# Mutating a minibinder against a PhnB-like domain-containing protein

The target was a PhnB-like domain-containing protein.

Target sequence: MPAITPSLWFDHNLAEAAQFYTSVFPNSQIEGFNRHTEAGPGEPGTVISGTFVLDGVRFIGINGGPQFPFTEAVSFTVNCKDQDEVDYYWDRLTQGGTESQCGWCKDRFGLSWQIVPDRLYELLSDPDPARAAAATTAMLGMHKIVVAELEEAVNAAG

Starting binder: GFEKLVNKLLKALKKTDKKSIKKGMKIVVKLFAEAGKMNKKEKEEAKKLLEKGIERAKNPAGVMAFMAIYFFASQ

Folding the sequences together gives this model.
Amino acid sequence: MPAITPSLWFDHNLAEAAQFYTSVFPNSQIEGFNRHTEAGPGEPGTVISGTFVLDGVRFIGINGGPQFPFTEAVSFTVNCKDQDEVDYYWDRLTQGGTESQCGWCKDRFGLSWQIVPDRLYELLSDPDPARAAAATTAMLGMHKIVVAELEEAVNAAG
Amino acid sequence: GFEKLVNKLLKALKKTDKKSIKKGMKIVVKLFAEAGKMNKKEKEEAKKLLEKGIERAKNPAGVMAFMAIYFFASQ
């Protein structure tokens, strides 16, 4: 099977970004950086590109400059087992970034994330429309997803 | 009917301040209630309207709300 590797465009801050992400995710490491040589067009020794692994997933990073900022058009979902994981990733990824709605956020590099507990999907999928509506309306009122509040809203609906 | 509620939800969730979210919540409840009464053929028509809602939504709250109703109608 072919492997698909996400490639991320950074505004000359790849090394900082890779260090940040690998400090957040388990089973993570920087694999290495490619740097300009004295024969090349850039300043010698500065980072051109690199690879890093986040929770077992390999990423390519490119120090391409400011012309291609991240947008919400691409986001990465962190599937959390419980509230402790939601709280951890939400706190770490939103430092210097922006909280958005319904578990969405941007980190300080502008990359979009969805920090989502497995329980959210379960509650949204309830076959009772009143219970599904309660989960959905509770989620609409949230930035960070709070499982206990989803459960309370669903239980109150029946 | 259902299309009118989809359009109302789009308008309500153009902004994500507390007032707009509360308006959206009320409309979401109505959309789920209507979808819960639908047969399979009606749900397929509703899904087409919800797809337009997803396409036109301007923020994650709107997208997530429409997707939740869409997935409910797909069951």
């Amino acid at each position: 099977m072919p492997a698909i590797t996400p490639s991320l465009w950074f505004d000359h801050n790849l090394a900082e970004a890779a260090q940040f992400y690998t400090s957040v995710f388990p089973n993570s490491q920087i694999e290495g950086f490619n740097r300009h040589t004295e024969a090349g067009p850039g300043e010698p020794g500065t980072v051109i590109s690199g690879t890093f692994v986040l929770d077992g997933v390999r990423f390519i990073g490119i120090n391409g400059g400011p012309q291609f900022p991240f947008t919400e058009a691409v986001s990465f979902t962190v599937n959390c087992k419980d509230q402790d994981e939601v709280d951890y990733y939400w706190d770490r990824l939103t430092q210097g970034g922006t909280e958005s709605q319904c578990g969405w956020c941007k980190d300080r590099f502008g990359l979009s994330w969805q920090i989502v507990p497995d329980r959210l999907y379960e509650l949204l999928s309830d076959p009772d429309p009143a219970r599904a509506a309660a989960a959905t309306t509770a989620m609409l009122g949230m930035h960070k997803i709070v499982v206990a509040e989803l459960e309370e809203a669903v239980n109150a609906a029946g | 009917g259902f299309e009118k509620l989809v359009n109302k939800l789009l308008k309500a969730l153009k902004k994500t301040d507390k007032k707009s979210i509360k308006k959206g919540m009320k409309i979401v409840v109505k959309l789920f209630a209507e979808a819960g009464k639908m047969n399979k053929k009606e749900k397929e028509e509703a899904k087409k309207l919800l797809e337009k809602g997803i396409e036109r939504a301007k923020n994650p709250a709107g997208v997530m709300a429409f997707m939740a109703i869409y997935f409910f109608a797909s069951q």

All structures and mutation effects described here were computed, not measured in experiments.

## Binder helix 2

Design 1 introduced M25Q in binder helix 2 and was predicted to bind more tightly than the start. Like methionine, glutamine lay against target T137 and L140, but its amide also formed a hydrogen bond to the T137 backbone, the likely source of the gain. This became the incumbent, the base for further mutations.

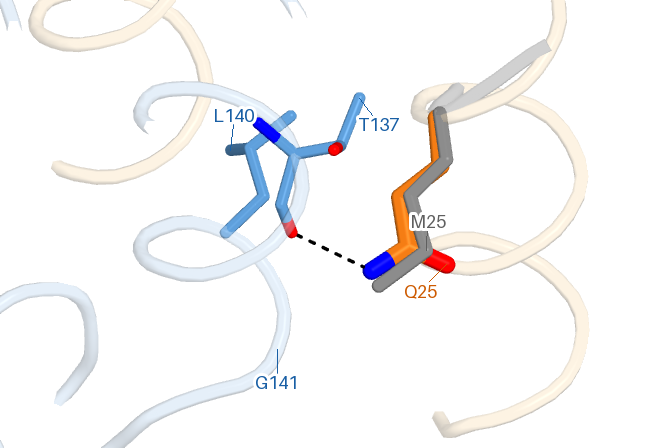
M25Q, with the old side chain in gray, the new one in orange, and target T137, L140 and G141 in blue. Dashes in these pictures mark polar contacts in a single prediction; a bond that most other predictions lack is treated as absent in the text.

Design 2, Q25Y, came out far behind in the prediction. Tyrosine still touched target T137 but lost the hydrogen bond and the L140 contact, suggesting that a rigid ring fitted less well than a flexible chain. Q25 stayed.

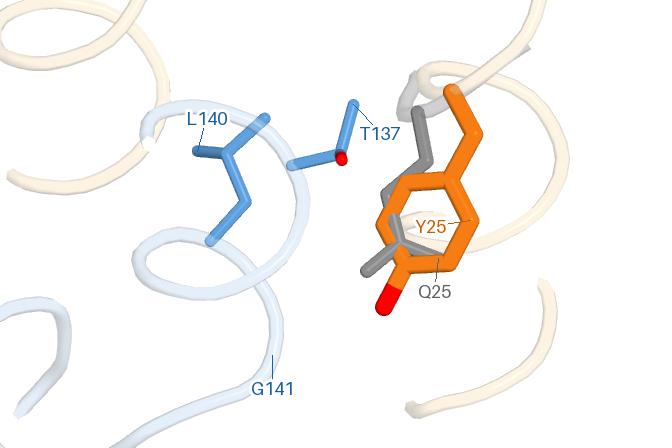
Q25Y beside target T137, L140 and G141.

For G36A in design 3, the predicted effect was negative. Alanine rested on target P129, which glycine had only grazed, but binder F32 lost P129 and binder F72 lost target P127. Even one added methyl group may have unseated these rings.

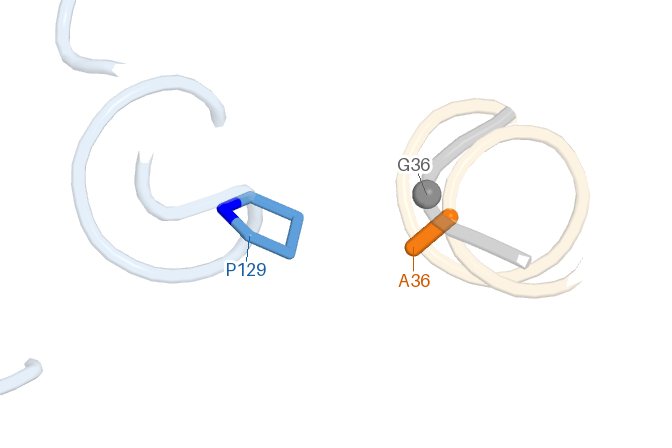
G36A beside target P129.

## Around target L140 and P127–P129

Design 4 placed A65Q in binder helix 4 and was expected to be a much weaker binder. Alanine had sat against target L140, whereas the mutant could not be positioned reliably. There was probably too little room for glutamine.

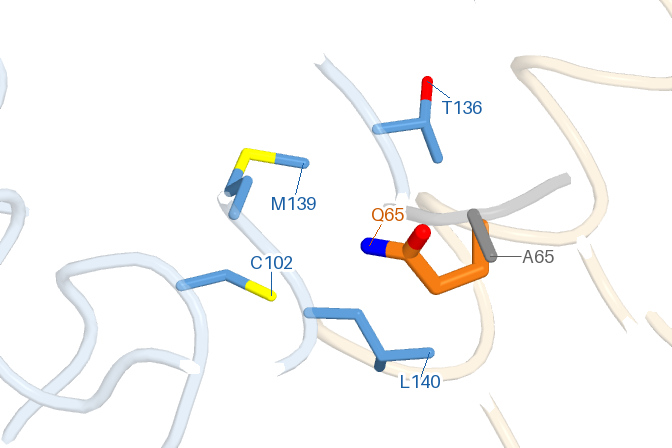
A65Q with target C102, T136, M139 and L140.

Design 5 combined Q25G and F32P, a pair predicted to be very harmful. No dependable binding arrangement emerged. The mutations removed the amide bonded to target T137 and the ring covering target P129, A132, A133 and T136. Glycine and proline also tend to destabilize helices, so binder helix 2 itself may have suffered.

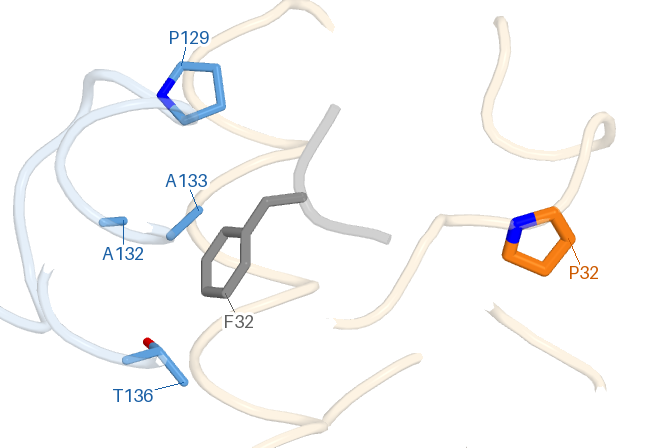
F32P, with the variant laid onto the earlier design's pose, near target P129, A132, A133 and T136.

With I21S in helix 2 and Q75L at the binder's C-terminus, design 6 was predicted to bind far more weakly. I21 had touched target L140, and Q75 had hydrogen-bonded to the backbone of target S125. The mutant's placement was too uncertain to show what replaced those contacts.

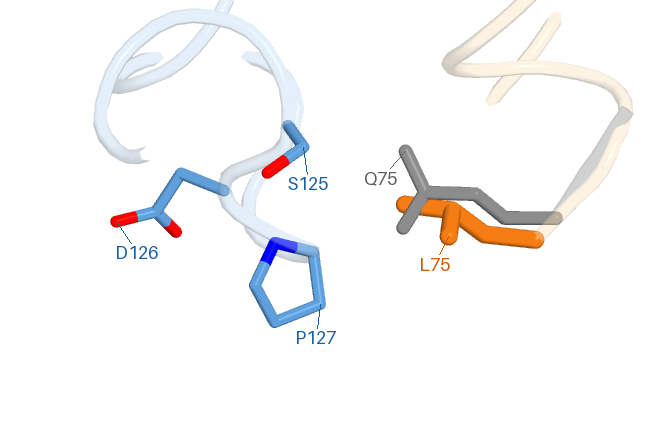
Q75L in design 6, with target S125, D126 and P127.

Design 7 paired I21V with Q75L and came out behind the incumbent in the prediction. Valine only brushed target Q101, L140 and G141, while leucine traded the S125 hydrogen bond for contact with target P127. The setback was smaller than in design 6, which differed only at position 21, suggesting that a hydrophobic residue suited that site better than serine.

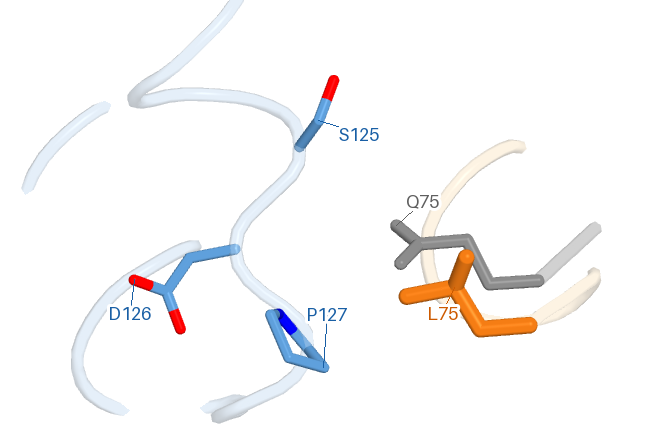
Q75L in design 7, with target S125, D126 and P127.

## Binder helix 4 and its neighbors

Design 8 carried G36L and, in helix 4, P60Y; the predicted effect was strongly negative. Tyrosine kept proline's contact with target W104 and reached target E72, hydrogen-bonding to its backbone. Leucine met target P129. However, the same two ring contacts vanished as with G36A, along with binder Q75's hydrogen bond. Crowding at position 36 was plausible, although neither mutation was tested alone.

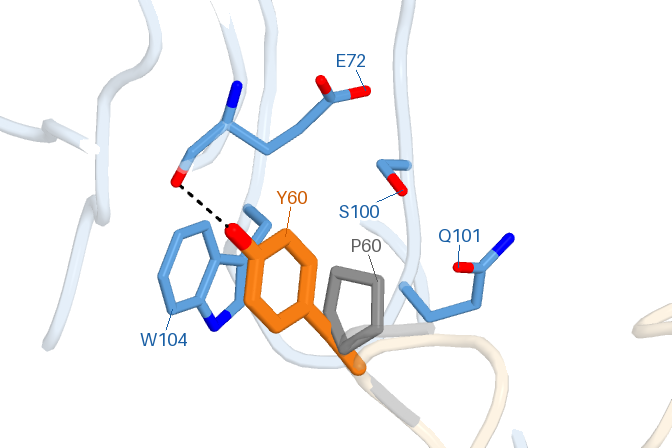
P60Y with target E72, S100, Q101 and W104.

L13Y in helix 1 and A65R made up design 9, which was expected to be a far weaker binder. L13 had skimmed target L140 and A65 had rested against it, but the mutant gave no trustworthy pose. This echoed A65Q and fitted a need for a small residue at 65, though the tyrosine may have contributed.

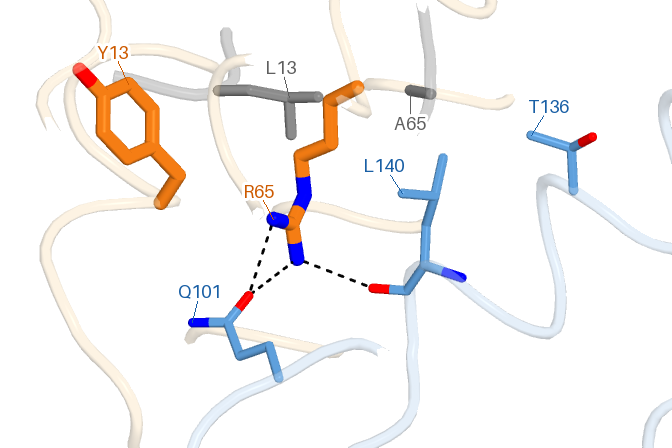
A65R and L13Y with target Q101, T136 and L140.

Design 10, F32H with F72N, fell well behind in the prediction. Histidine retained target A132 and A133 and hydrogen-bonded to T136, but lost P129. Asparagine gave up target P127 and P129 for a hydrogen bond to the D126 backbone. The polar bonds apparently could not replace hydrophobic rings lying on prolines.

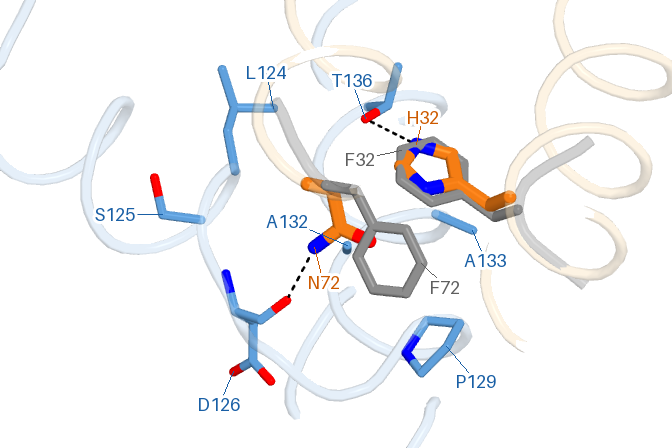
F32H and F72N with target L124, S125, D126, P129, A132, A133 and T136.

In design 11, M64W and F72Y together were predicted to be harmful. Tryptophan kept methionine's contacts with target C102 and M139 and added Y121 and L124, while tyrosine held target P129 but lost P127. The contacts did not reveal which mutation was responsible.

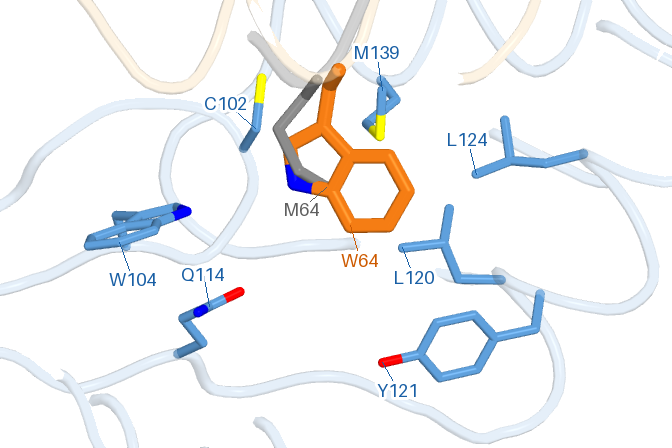
M64W with target C102, W104, Q114, L120, Y121, L124 and M139.

Design 12 introduced P60Q and A68K and was predicted to bind much more weakly. Glutamine stayed on target W104 and hydrogen-bonded to S100. Lysine extended alanine's contact with target T136 to L124 and M139. Binder F72 gained target A132, while binder A61 lost target Q101. Placing a charge among nonpolar side chains may have outweighed the gains, but that effect was not isolated.

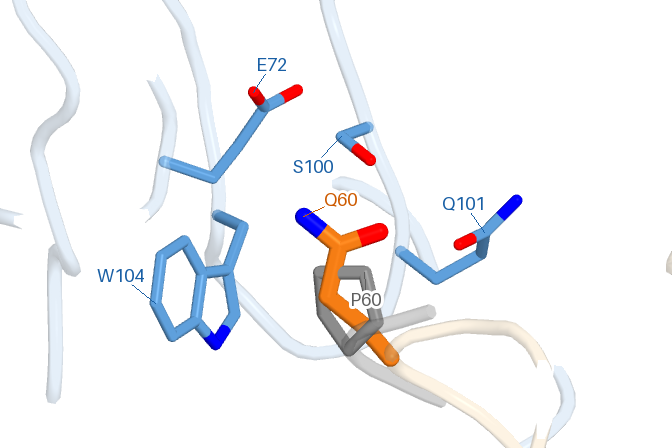
P60Q with target E72, S100, Q101 and W104.

The predicted effect of F32I with F72Y, in design 13, was negative. Isoleucine kept target P129, A132 and A133 but no longer reached T136. Tyrosine held target P127 and P129 and added A132, and binder L13 settled against target L140. The shorter residue at 32 may have been costly, or the hydroxyl at 72, shared with design 11.

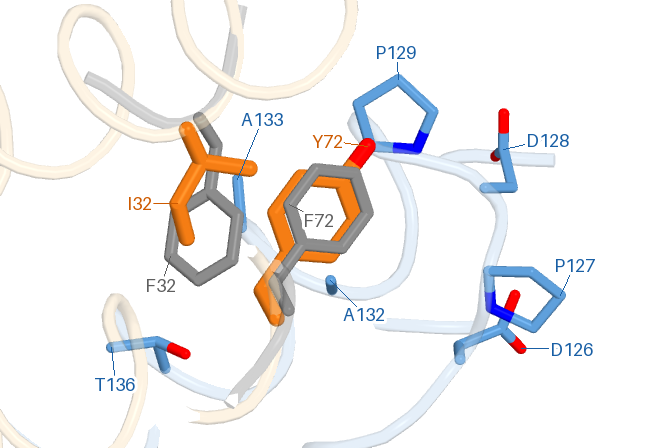
F72Y and F32I with target D126, P127, D128, P129, A132, A133 and T136.

Design 14, with A61I and F72Q, came out far behind in the prediction. Isoleucine added target C102 to alanine's Q101 contact. Glutamine still touched target P129 but replaced the packing against P127 with a backbone hydrogen bond. As in design 10, losing the ring at 72 was a possible cause. The incumbent still carried only M25Q.

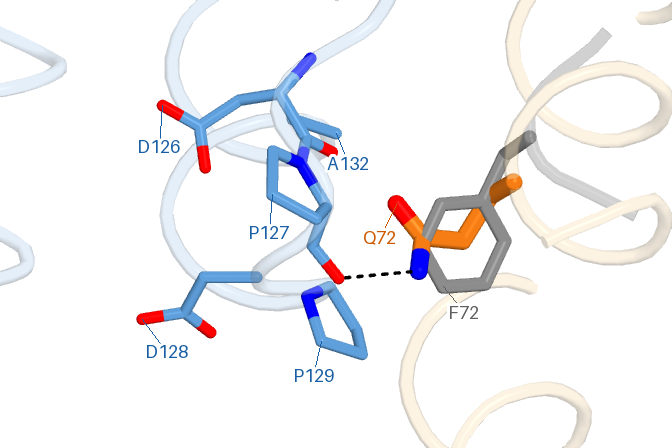
F72Q with target D126, P127, D128, P129 and A132.

## The target's Q101–W104 patch and T136

Design 15 combined T16V, in a binder loop, with P60I and was predicted to bind more tightly. Valine kept threonine's contact with target Q101, and isoleucine touched Q101 as well as W104. Binder I21 and Q25 both lost target L140. More nonpolar cover over the target's strands may have compensated, though neither mutation could be credited alone. Both entered the new incumbent.

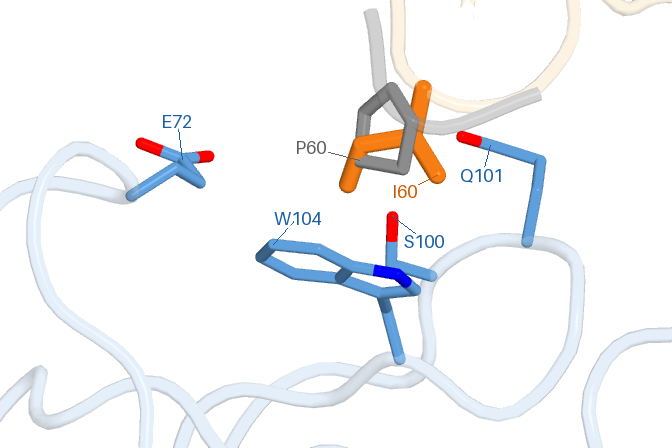
P60I with target E72, S100, Q101 and W104.

In design 16, F32Y and F71N were jointly predicted to be helpful, and both were kept. Tyrosine preserved the ring's contacts with target P129, A132, A133 and T136 and added a hydrogen bond to T136. Binder F72 also gained target A132. Position 71 in helix 4 had no lasting target contact before or after, so tyrosine offered the more visible explanation, but an indirect effect of N71 remained possible.

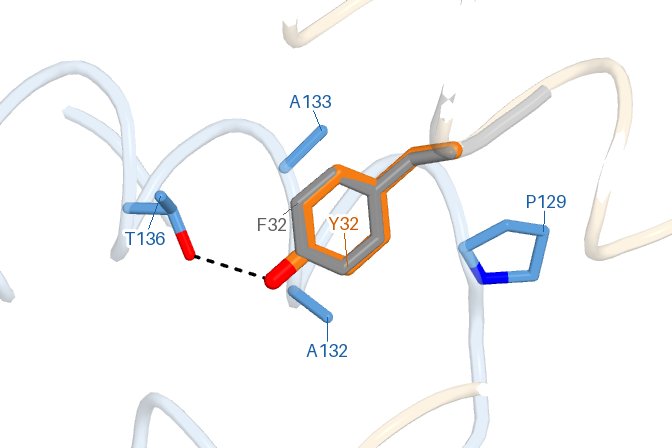
F32Y with target P129, A132, A133 and T136.

Design 17, A61D, was expected to be a weaker binder than the incumbent. Aspartate kept target Q101 and also reached L140. A carboxylate beside leucine probably shed water without finding a compensating partner, and A61 was retained.

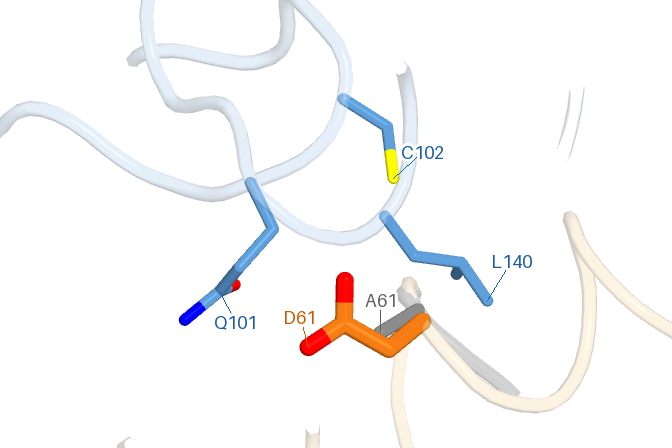
A61D with target Q101, C102 and L140.

## The whole interface

Design 16 was the best overall. It carried T16V, M25Q, F32Y, P60I and F71N, had a confidently modelled interface, and was predicted to bind far more tightly than the start.

Final binder: GFEKLVNKLLKALKKVDKKSIKKGQKIVVKLYAEAGKMNKKEKEEAKKLLEKGIERAKNIAGVMAFMAIYNFASQ

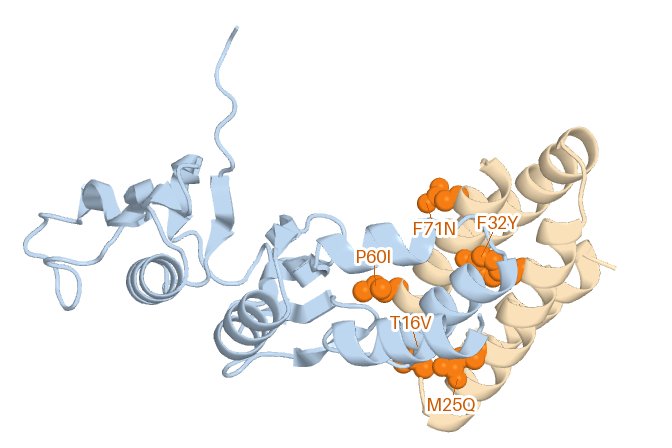
The final complex, with the target in pale blue, the binder in pale orange, and side chains that differ from the start as orange spheres.

The predictions favored a largely hydrophobic face on binder helices 2 and 4, with hydrogen bonds that supplemented packing. In helix 2, that meant glutamine at 25, bonded to the target T137 backbone and again touching L140 in the final model, and an aromatic ring at 32, with tyrosine also bonding to target T136. Binder V28, never mutated, lay against target T136 and T137.

Elsewhere, the favored binder had phenylalanine at 72 over target P127, P129 and A132, methionine at 64 against target C102 and M139, and branched nonpolar residues at 16 and 60 on the target's Q101–W104 patch. Small residues were preferred at binder G36, A61, A65 and A68, though A68 was changed only in a pair.

The predictions argued against enlarging those small residues, placing charges on the contact face of helix 4, putting tyrosine at 25 or helix breakers at 25 and 32, and giving up ring packing at 32 or 72 to gain a hydrogen bond.